Reading an antibody interface with a cation transporter

The target is a cation transporter from Microcella, possibly just one domain of it. The binder is an antibody Fv.

Target sequence: MSNAGSATSRTSGIGNGTAAPTSTQEFLVTGMTCGHCVASVKEEVGALDGIADVEVVLKKGGASRVTVTSAAPVDESAVRAAVEEAGYQLA

Starting design: VH: QVQLKQSGAELMKPGASVKISCKATGYTFTEYYYEWVKQRPGHGLEWIGEISPKTGFLNYNEKFKGKATLTADTSSNTAYMQLSSLTSEDSAVYYCAREAYFIEDGYYNDYFDFWGQGTSVTVSS VL: DIQLTQSPASLSASVGETVTITCRASGNLYGFLAWYQQKQGKSPQLLVYNANNLADGVPSRFSGSGSGTQYSLKINSLQPEDFGNYYCQHDSGLLITFGGGTKLELK

Predicted structure:
Amino acid sequence: MSNAGSATSRTSGIGNGTAAPTSTQEFLVTGMTCGHCVASVKEEVGALDGIADVEVVLKKGGASRVTVTSAAPVDESAVRAAVEEAGYQLA
Amino acid sequence: QVQLKQSGAELMKPGASVKISCKATGYTFTEYYYEWVKQRPGHGLEWIGEISPKTGFLNYNEKFKGKATLTADTSSNTAYMQLSSLTSEDSAVYYCAREAYFIEDGYYNDYFDFWGQGTSVTVSS
Amino acid sequence: DIQLTQSPASLSASVGETVTITCRASGNLYGFLAWYQQKQGKSPQLLVYNANNLADGVPSRFSGSGSGTQYSLKINSLQPEDFGNYYCQHDSGLLITFGGGTKLELK
């Protein structure tokens, strides 16, 4: 399907200036290796108060990127606890 | 077409600060990450850090924490790097680059697909 | 942290020769290795990404290979414009690392 090698921008489900202000934060998470990892992180992080969306982009053998969309900035310590509950580590 | 244009060469005194600009044209600035790289003669390429203009995300090489500060201005489509407390070890050519990526088997892969022309910083002894 | 060791550090060759430059990693890169070319007085340019994918516009005489901890860039039938410096790069998601470089000179 993909002709690998074409540069693409990172795609986000984040609104581009439409409704009320939203906060978008990115975190690096180590230890994630598969689709089950993605589901667990989305579930635990998504359960935090004020979370509208969680997007995960996996990096094999490295640090994956977790993008959180919320009405207001979420405390990093809360995100860390959620990531650890899912079985991984906030870098 | 994609272009990253950096600010001109700088001659600086020890202890000063310098701010290098990297202006993006030909694409949507906020859809990419911007990387900064140091090159000293005989020392190759050394990664400094990265910034996402969309989210404000920052990730620094530990070696450059406290030395480099990365910012971005979405109104001017420009990424910036400030170097503080300059010493002769900071004399180098500094590049900005755009990070591109693609997804393969559910995993992302990334690389620098476009580079600025470089900015020479010379710190007098 | 991953360290990348390029060899050779310097290489002399004639137009028409075939050369190979290697990049050895201190740990598994999972194929996330890129090659860049830097000609005298210019910025680096992408040649190969993901170990073996040629970037757009790069001549087919360039090829990348490897897996795990060992990777190579091969240049068939060298042309005058191929002389310069070559760097490998790995992005772990947390840290971006470059090899020390290989200078390719006209013999």
């Amino acid at each position: 399907m993909s002709n690998a090698g074409s540069a693409t921008s990172r795609t986000s489900g984040i609104g581009n200036g439409t409704a009320a202000p939203t906060s978008t934060q990115e975190f690096l998470v180590t230890g994630m290796t598969c689709g089950h990892c993605v589901a667990s992180v989305k579930e635990e992080v998504g359960a935090l108060d004020g979370i509208a969306d969680v997007e995960v982009v996996l990096k094999k053998g490295g640090a994956s990127r977790v993008t959180v969309t919320s009405a207001a900035p979420v405390d990093e310590s809360a995100v860390r606890a959620a990531v650890e509950e899912a079985g991984y580590q906030l870098a | 077409q994609v272009q990253l244009k950096q600010s001109g060469a700088e001659l600086m005194k020890p202890g000063a600060s310098v701010k290098i600009s990297c202006k993006a044209t030909g694409y949507t600035f906020t859809e990419y990450y911007y990387e900064w790289v140091k090159q000293r003669p005989g020392h190759g390429l050394e990664w400094i850090g990265e910034i996402s203009p969309k989210t404000g995300f920052l990730n620094y090489n530990e070696k450059f924490k406290g030395k480099a500060t990365l910012t971005a201005d979405t109104s001017s489509n420009t990424a910036y790097m400030q170097l503080s407390s300059l010493t002769s070890e900071d004399s180098a050519v500094y590049y900005c680059a755009r990070e591109a990526y693609f997804i393969e088997d559910g995993y992302y892969n990334d690389y620098f697909d476009f580079w600025g022309q470089g900015t020479s910083v010379t710190v007098s002894s | 942290d991953i360290q990348l060791t390029q060899s050779p550090a310097s290489l002399s060759a004639s137009v028409g020769e075939t050369v190979t430059i290697t990049c050895r990693a201190s740990g598994n890169l999972y194929g996330f290795l890129a090659w860049y070319q830097q000609k005298q007085g210019k910025s680096p340019q992408l040649l190969v990404y993901n170990a073996n994918n040629l970037a757009d516009g790069v001549p087919s005489r360039f090829s990348g290979s490897g897996s795990g901890t060992q990777y190579s860039l091969k240049i068939n039938s060298l042309q005058p414009e191929d002389f310069g410096n070559y760097y490998c790069q790995h992005d772990s998601g947390l840290l971006i690392t470059f090899g020390g470089g290989t200078k390719l000179e006209l013999k």

The site spans strand residues such as E26, L28 and R65 and a loop containing K59, K60 and A63. Antibody residues always carry VH or VL, bare residues are the target's, and numbering is sequential along each chain. All structures here are predictions, and each outcome is computed from them rather than measured. Each variant is compared with the current lead, initially the starting design.

1. What does VH F102L do in CDR-H3? Result: The variant ranks far lower. The phenylalanine has no stable contact with the target, yet with leucine the complex cannot be placed reliably. The contacts do not explain this.

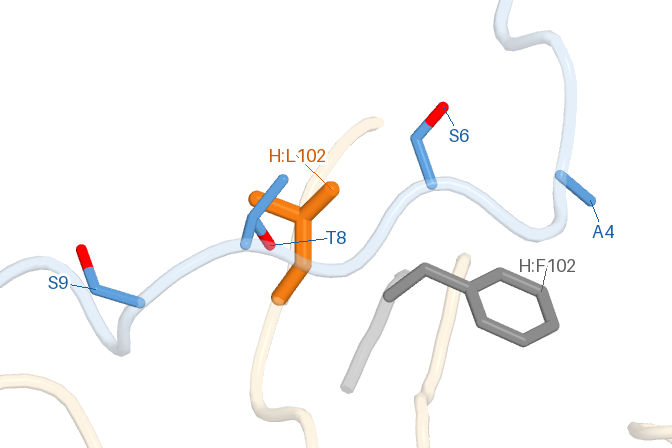
VH F102L, overlaid on the earlier pose near target S6 and T8, with the old side chain gray, the new one orange and the target's residues blue. In every panel, a dashed line is a polar contact in that particular model; the discussion ignores those that don't recur across predictions.

2. How does VL S92Q fare in CDR-L3? Result: Predicted affinity is essentially unchanged, and serine stays. Both residues hydrogen-bond to A63 backbone to backbone, which may explain the tolerance. As the binder repositions, VH G106 gains a backbone bond with L58.

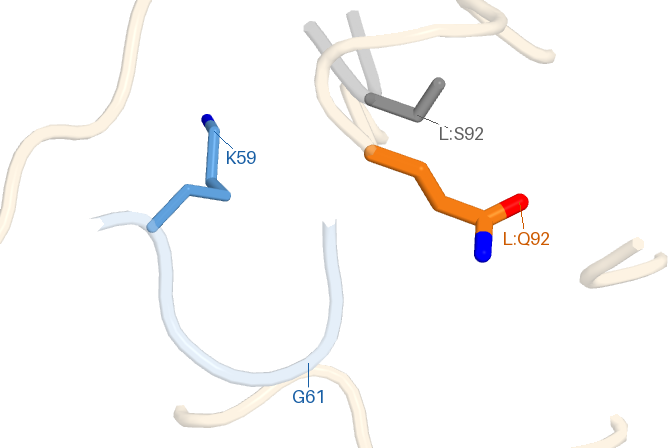
VL S92Q beside target K59 and G61.

3. What happens with VH F57I and VH Y107K together? Result: The modelled interface deteriorates sharply, leaving no dependable binding arrangement. VH F57 lay against E26 and L28, while VH Y107 touched T33, L58 and K60. Losing either ring could matter, as could placing lysine near K60.

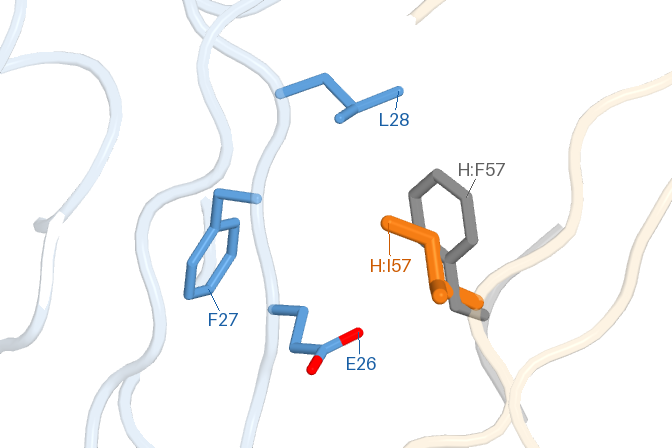
VH F57I with target E26, F27 and L28.

4. What comes of adding a hydroxyl in CDR-L1 with VL F32Y? Result: Predicted affinity rises, and this becomes the current lead. The ring still rests against K59 and K60, and tyrosine adds a hydrogen bond to the K60 backbone, a plausible source of the gain. The binder moves, losing the VH E99 salt bridge with R65 and the VH Y107 bond to T33.

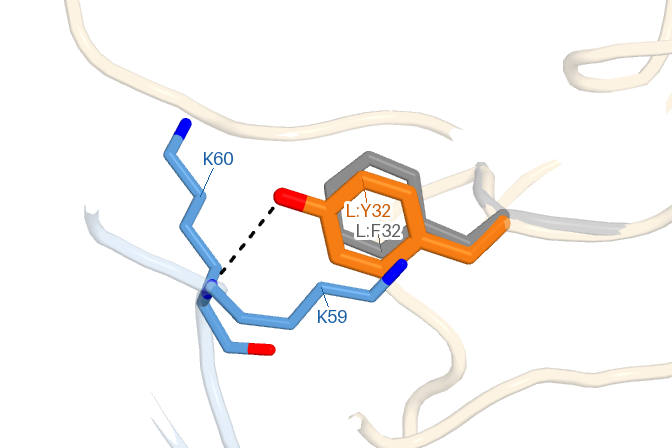
VL F32Y with target K59 and K60, the old binder overlaid on the new pose.

5. How does nearby VL Y30A compare? Result: It ranks lower. Tyrosine covers K60 and G61, whereas alanine reaches only K60. The lost coverage probably outweighs the return of the VH Y107 bond to T33.

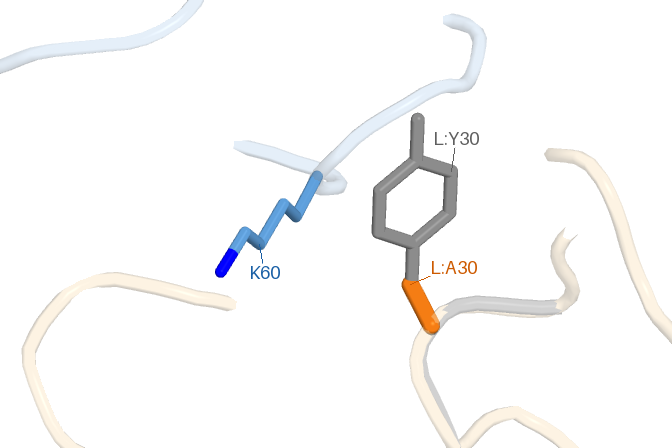
VL Y30A with target K60, the old binder overlaid on the new pose.

6. What do VH A100L and VH Y101F do in CDR-H3? Result: The modelled interface improves, and both are carried forward. Neither residue at VH 100 holds a target contact. At VH 101, tyrosine only grazed N3, but phenylalanine lies against R65, whose flat charged group suits a ring. VH Y108 also gains contacts with L58 and A63. Neither mutation can be credited alone.

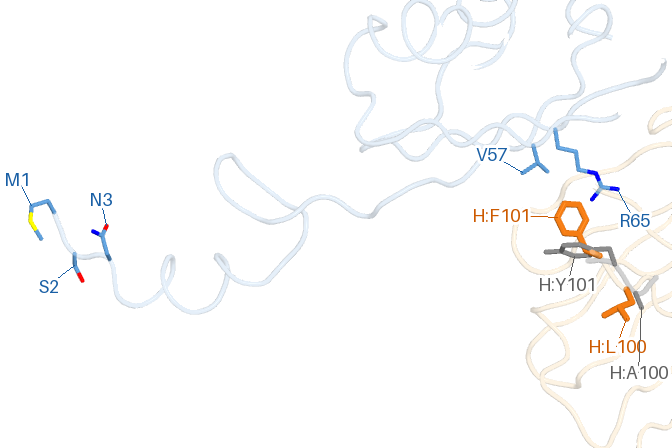
VH A100L and VH Y101F with target N3, V57 and R65.

7. What follows from combining VH N59R, VH E99D and VH Y107F? Result: The variant ranks higher and becomes the current lead. In CDR-H2, arginine leans on L28, which asparagine only brushed, although its charge comes close to R65. The shorter aspartate gives up the R65 salt bridge that VH E99 had recovered. Phenylalanine keeps the L58 and K60 contacts, and VH F57 now reaches R65. Added packing may offset the poorer charge pairing.

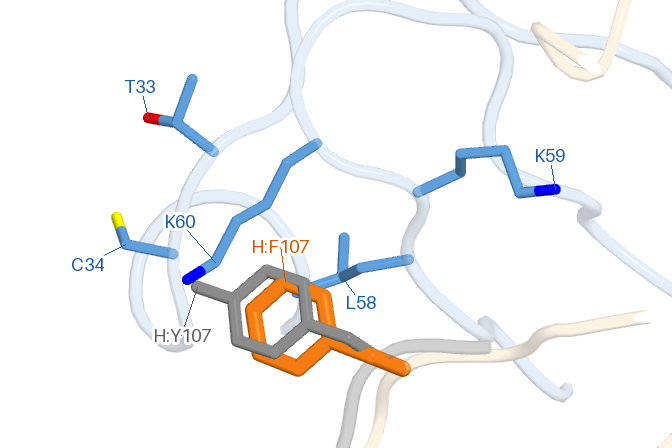
VH Y107F with target L58, K59 and K60.

8. What is the effect of VL D91Q in CDR-L3? Result: It is expected to reduce affinity. The backbone hydrogen bond to K59 survives, but VH F57 loses touch with R65. Removing a negative charge near K59 may also contribute.

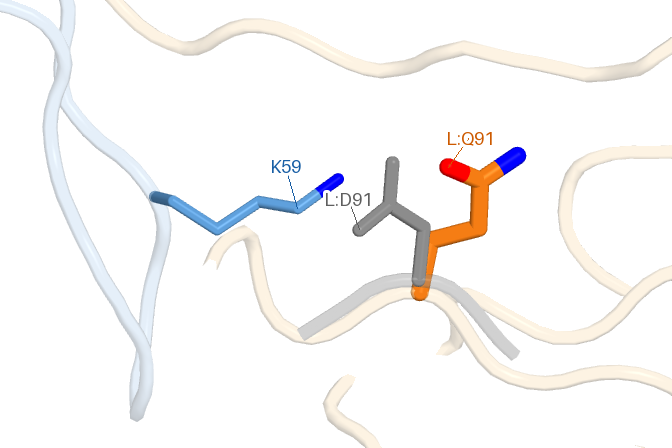
VL D91Q beside target K59.

9. How do VH Y33E and VL L94F fare together? Result: Predicted affinity falls steeply. In CDR-H1, tyrosine both touched and hydrogen-bonded to E26 and R65. Glutamate forms a salt bridge with R65 but brings negative charge near E26. In CDR-L3, phenylalanine keeps A63 and trades L28 for T30, G62 and A91. VH T55 also loses its bond to E26. Either mutation could be responsible.

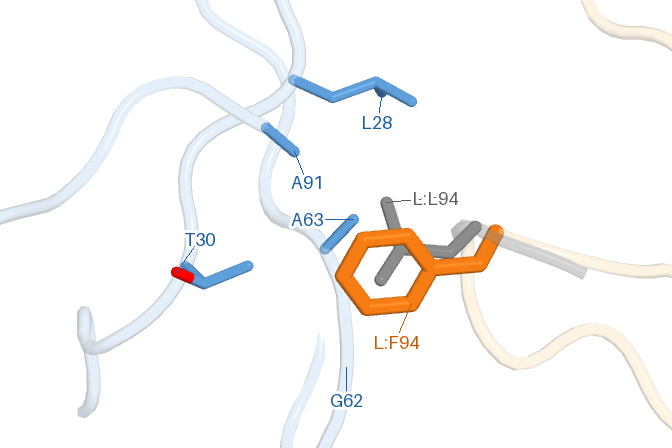
VL L94F among target L28, T30, G62, A63 and A91.

10. What about VH E50S with VL Y32W? Result: This pair ranks far lower. Serine gives up the CDR-H2 salt bridge with R65. Tryptophan still meets K59 and K60 but lacks tyrosine's bond to the K60 backbone, and VH G106 and VH F107 lose contacts with L58. Losing polar anchors on both chains probably contributes.

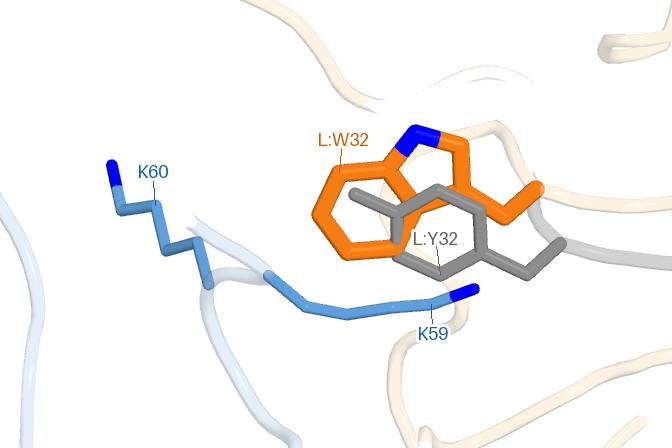
VL Y32W with target K59 and K60.

11. What do VH F102V and VH Y108P do to CDR-H3? Result: The modelled interface deteriorates. VH 102 stays without a lasting contact. VH Y108 touched V57, L58, K59, S64 and R65 and bonded to the backbones of L58 and A63, but proline keeps only V57 and K59. It has neither a hydroxyl nor a backbone NH to donate, making it the likelier cause.

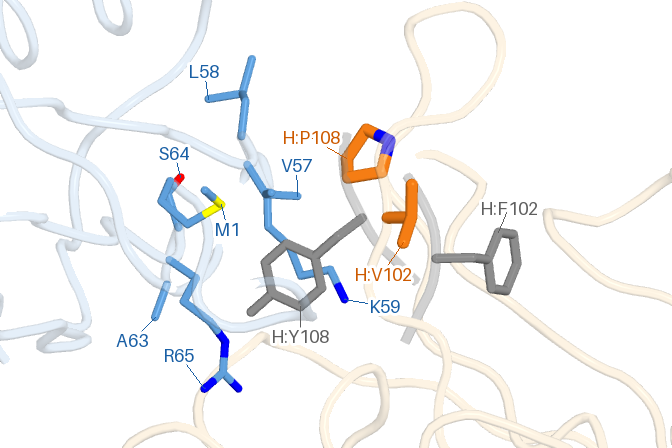
VH F102V and VH Y108P with target V57, L58, K59, A63 and R65.

12. What happens when VH F107Y restores the original tyrosine? Result: The ranking holds level, and phenylalanine stays. Both rings meet L58 and K60, so the hydroxyl seems unimportant. This suggests that the gain in variant 7 came mainly from one or both of its other mutations.

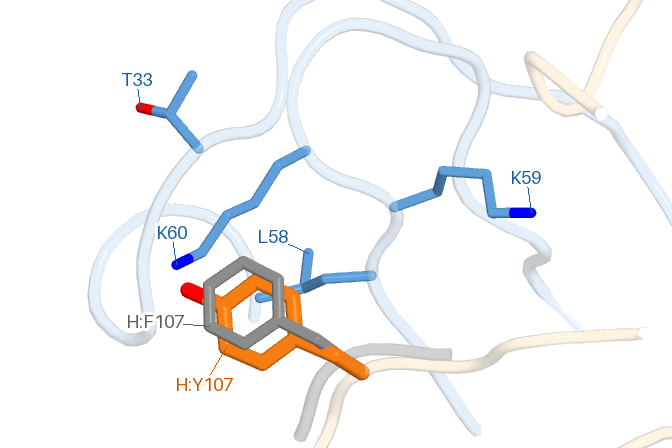
VH F107Y with target T33, L58, K59 and K60.

13. How does VH F102L fare alongside VL L94I? Result: Predicted affinity stays about the same, and neither is kept. Isoleucine preserves the L28 and A63 contacts, while VH 102 still makes no stable one. VH N109 gains a bond to K59 as VL Y32 loses its bond to K60. Given variant 1, the effect of VH F102L apparently depends on the surrounding sequence.

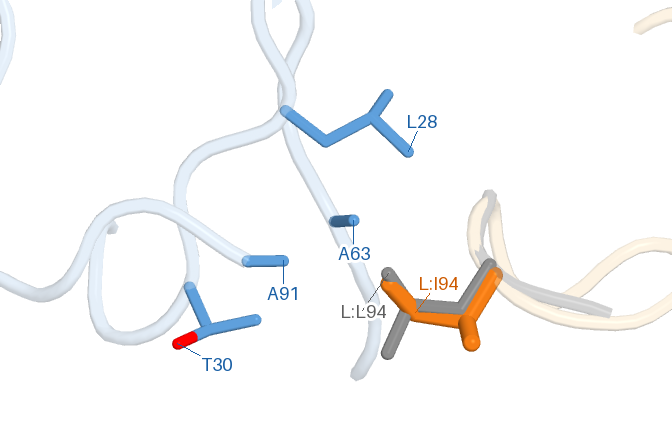
VL L94I with target L28, T30, A63 and A91.

14. What comes of VH F107A and VH Y108K? Result: The variant ranks lower. Alanine lets go of L58 and K60, and lysine merely skims L58 in place of tyrosine's broad network. VH F101 also moves from V57 and R65 to E26. A small residue and a positive one seem poor replacements for rings beside this lysine-bearing loop.

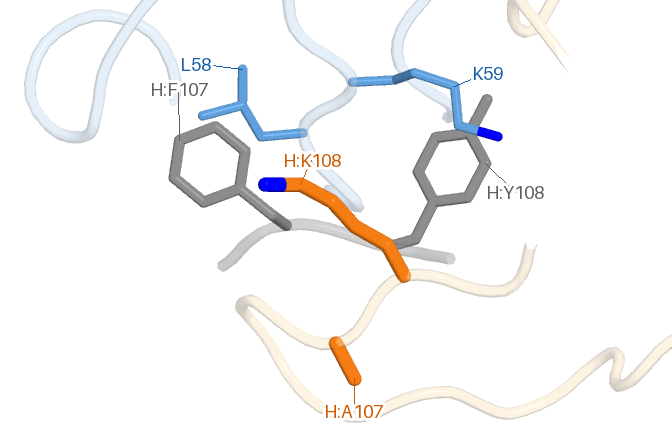
VH F107A and VH Y108K with target L58 and K59, the old binder overlaid on the new pose.

15. What do VH Y33K, VH F57D and VH N109Q do together? Result: They are expected to reduce affinity greatly. Lysine pairs with E26 but sits near the positive R65, mirroring the conflict in variant 9. Aspartate gives up the ring's contacts with E26, L28 and R65 and brings like charge near E26. VH 109 only grazes K59 either way, so the other two mutations are likelier causes.

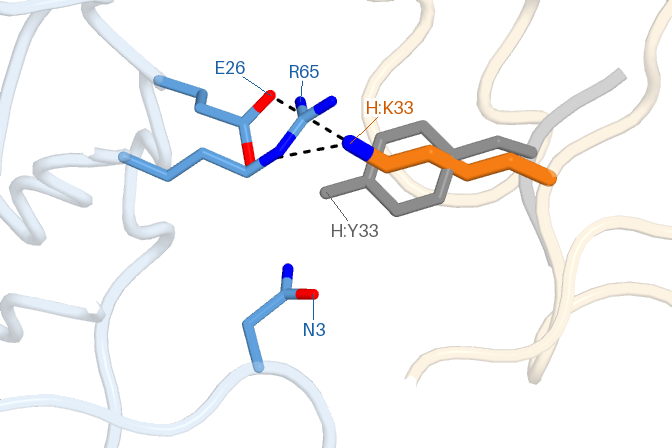
VH Y33K with target N3, E26 and R65.

16. How do VH Y33T and VH S52D compare with the current lead? Result: The modelled interface deteriorates severely. Threonine retains none of tyrosine's contacts with E26 and R65. In CDR-H2, serine lightly touched E26, and aspartate makes no lasting contact. The missing tyrosine is a plausible cause, though an acid near E26 could also hurt.

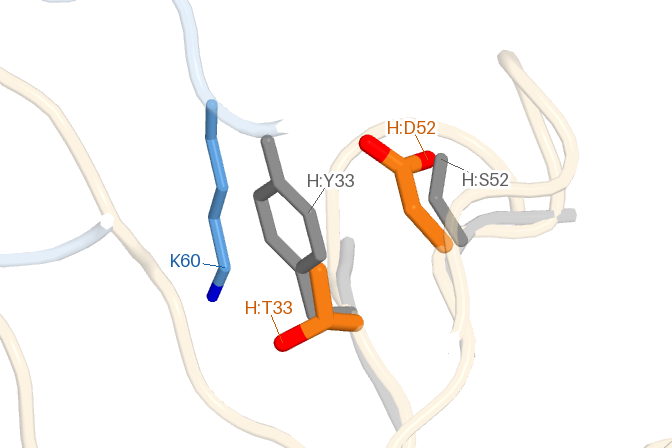
VH Y33T and VH S52D with target K60, the old binder overlaid on the new pose.

17. What follows from VH K54S, VH F107V and VH Y108L? Result: Predicted affinity drops a long way. In CDR-H2, serine just brushes S12, where lysine held no contact. Valine loses L58 and K60, and leucine keeps only V57 and K59, without tyrosine's hydrogen bonds. The variant falls despite a new salt bridge from VL D91 to K59, suggesting that hydrophobicity alone cannot replace these rings.

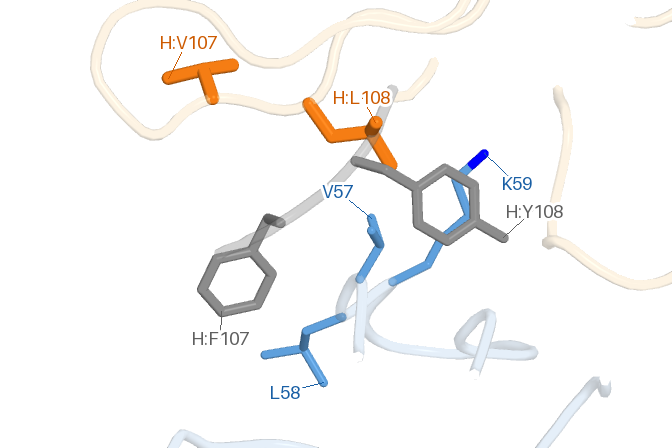
VH F107V and VH Y108L with target V57, L58 and K59, the old binder overlaid on the new pose.

The best design is variant 7, carrying VL F32Y and VH N59R, E99D, A100L, Y101F and Y107F. It ranks far higher than the start, and its interface is predicted with confidence.

Final design: VH: QVQLKQSGAELMKPGASVKISCKATGYTFTEYYYEWVKQRPGHGLEWIGEISPKTGFLRYNEKFKGKATLTADTSSNTAYMQLSSLTSEDSAVYYCARDLFFIEDGFYNDYFDFWGQGTSVTVSS VL: DIQLTQSPASLSASVGETVTITCRASGNLYGYLAWYQQKQGKSPQLLVYNANNLADGVPSRFSGSGSGTQYSLKINSLQPEDFGNYYCQHDSGLLITFGGGTKLELK

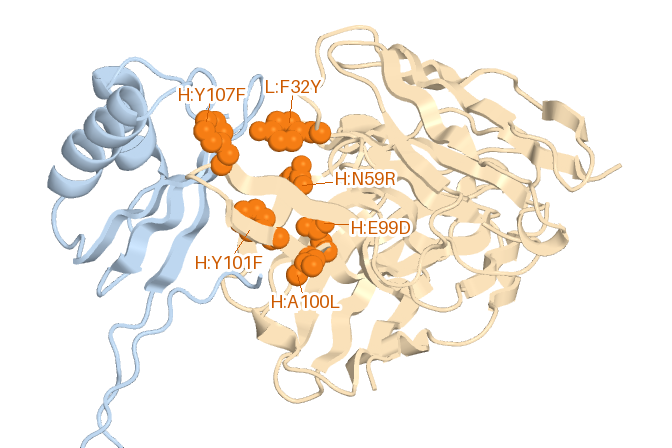
The whole final complex, with the target pale blue, the binder pale orange and side chains that differ from the start as orange spheres.

Around E26, L28 and R65, the predictions favor neutral rings: VH Y33 bonding to both charged residues, with VH F57 and VH F101 providing packing. VH E50 pairs with R65, VH T55 bonds to E26, and leucine or isoleucine at VL 94 covers L28 and A63.

From V57 to A63, they favor aromatic coverage combined with bonds to the target backbone. That means tyrosine at VH 108, VL 30 and VL 32, and phenylalanine or tyrosine at VH 107, with the acids VH D110 and VL D91 near K59.

The predictions argue against charged or small residues at VH 33, non-aromatic replacements at VH 57, VH 107 and VH 108, and alanine at VL 30. Much of this comes from combined mutations, so the overall pattern is firmer than any single residue's share in it.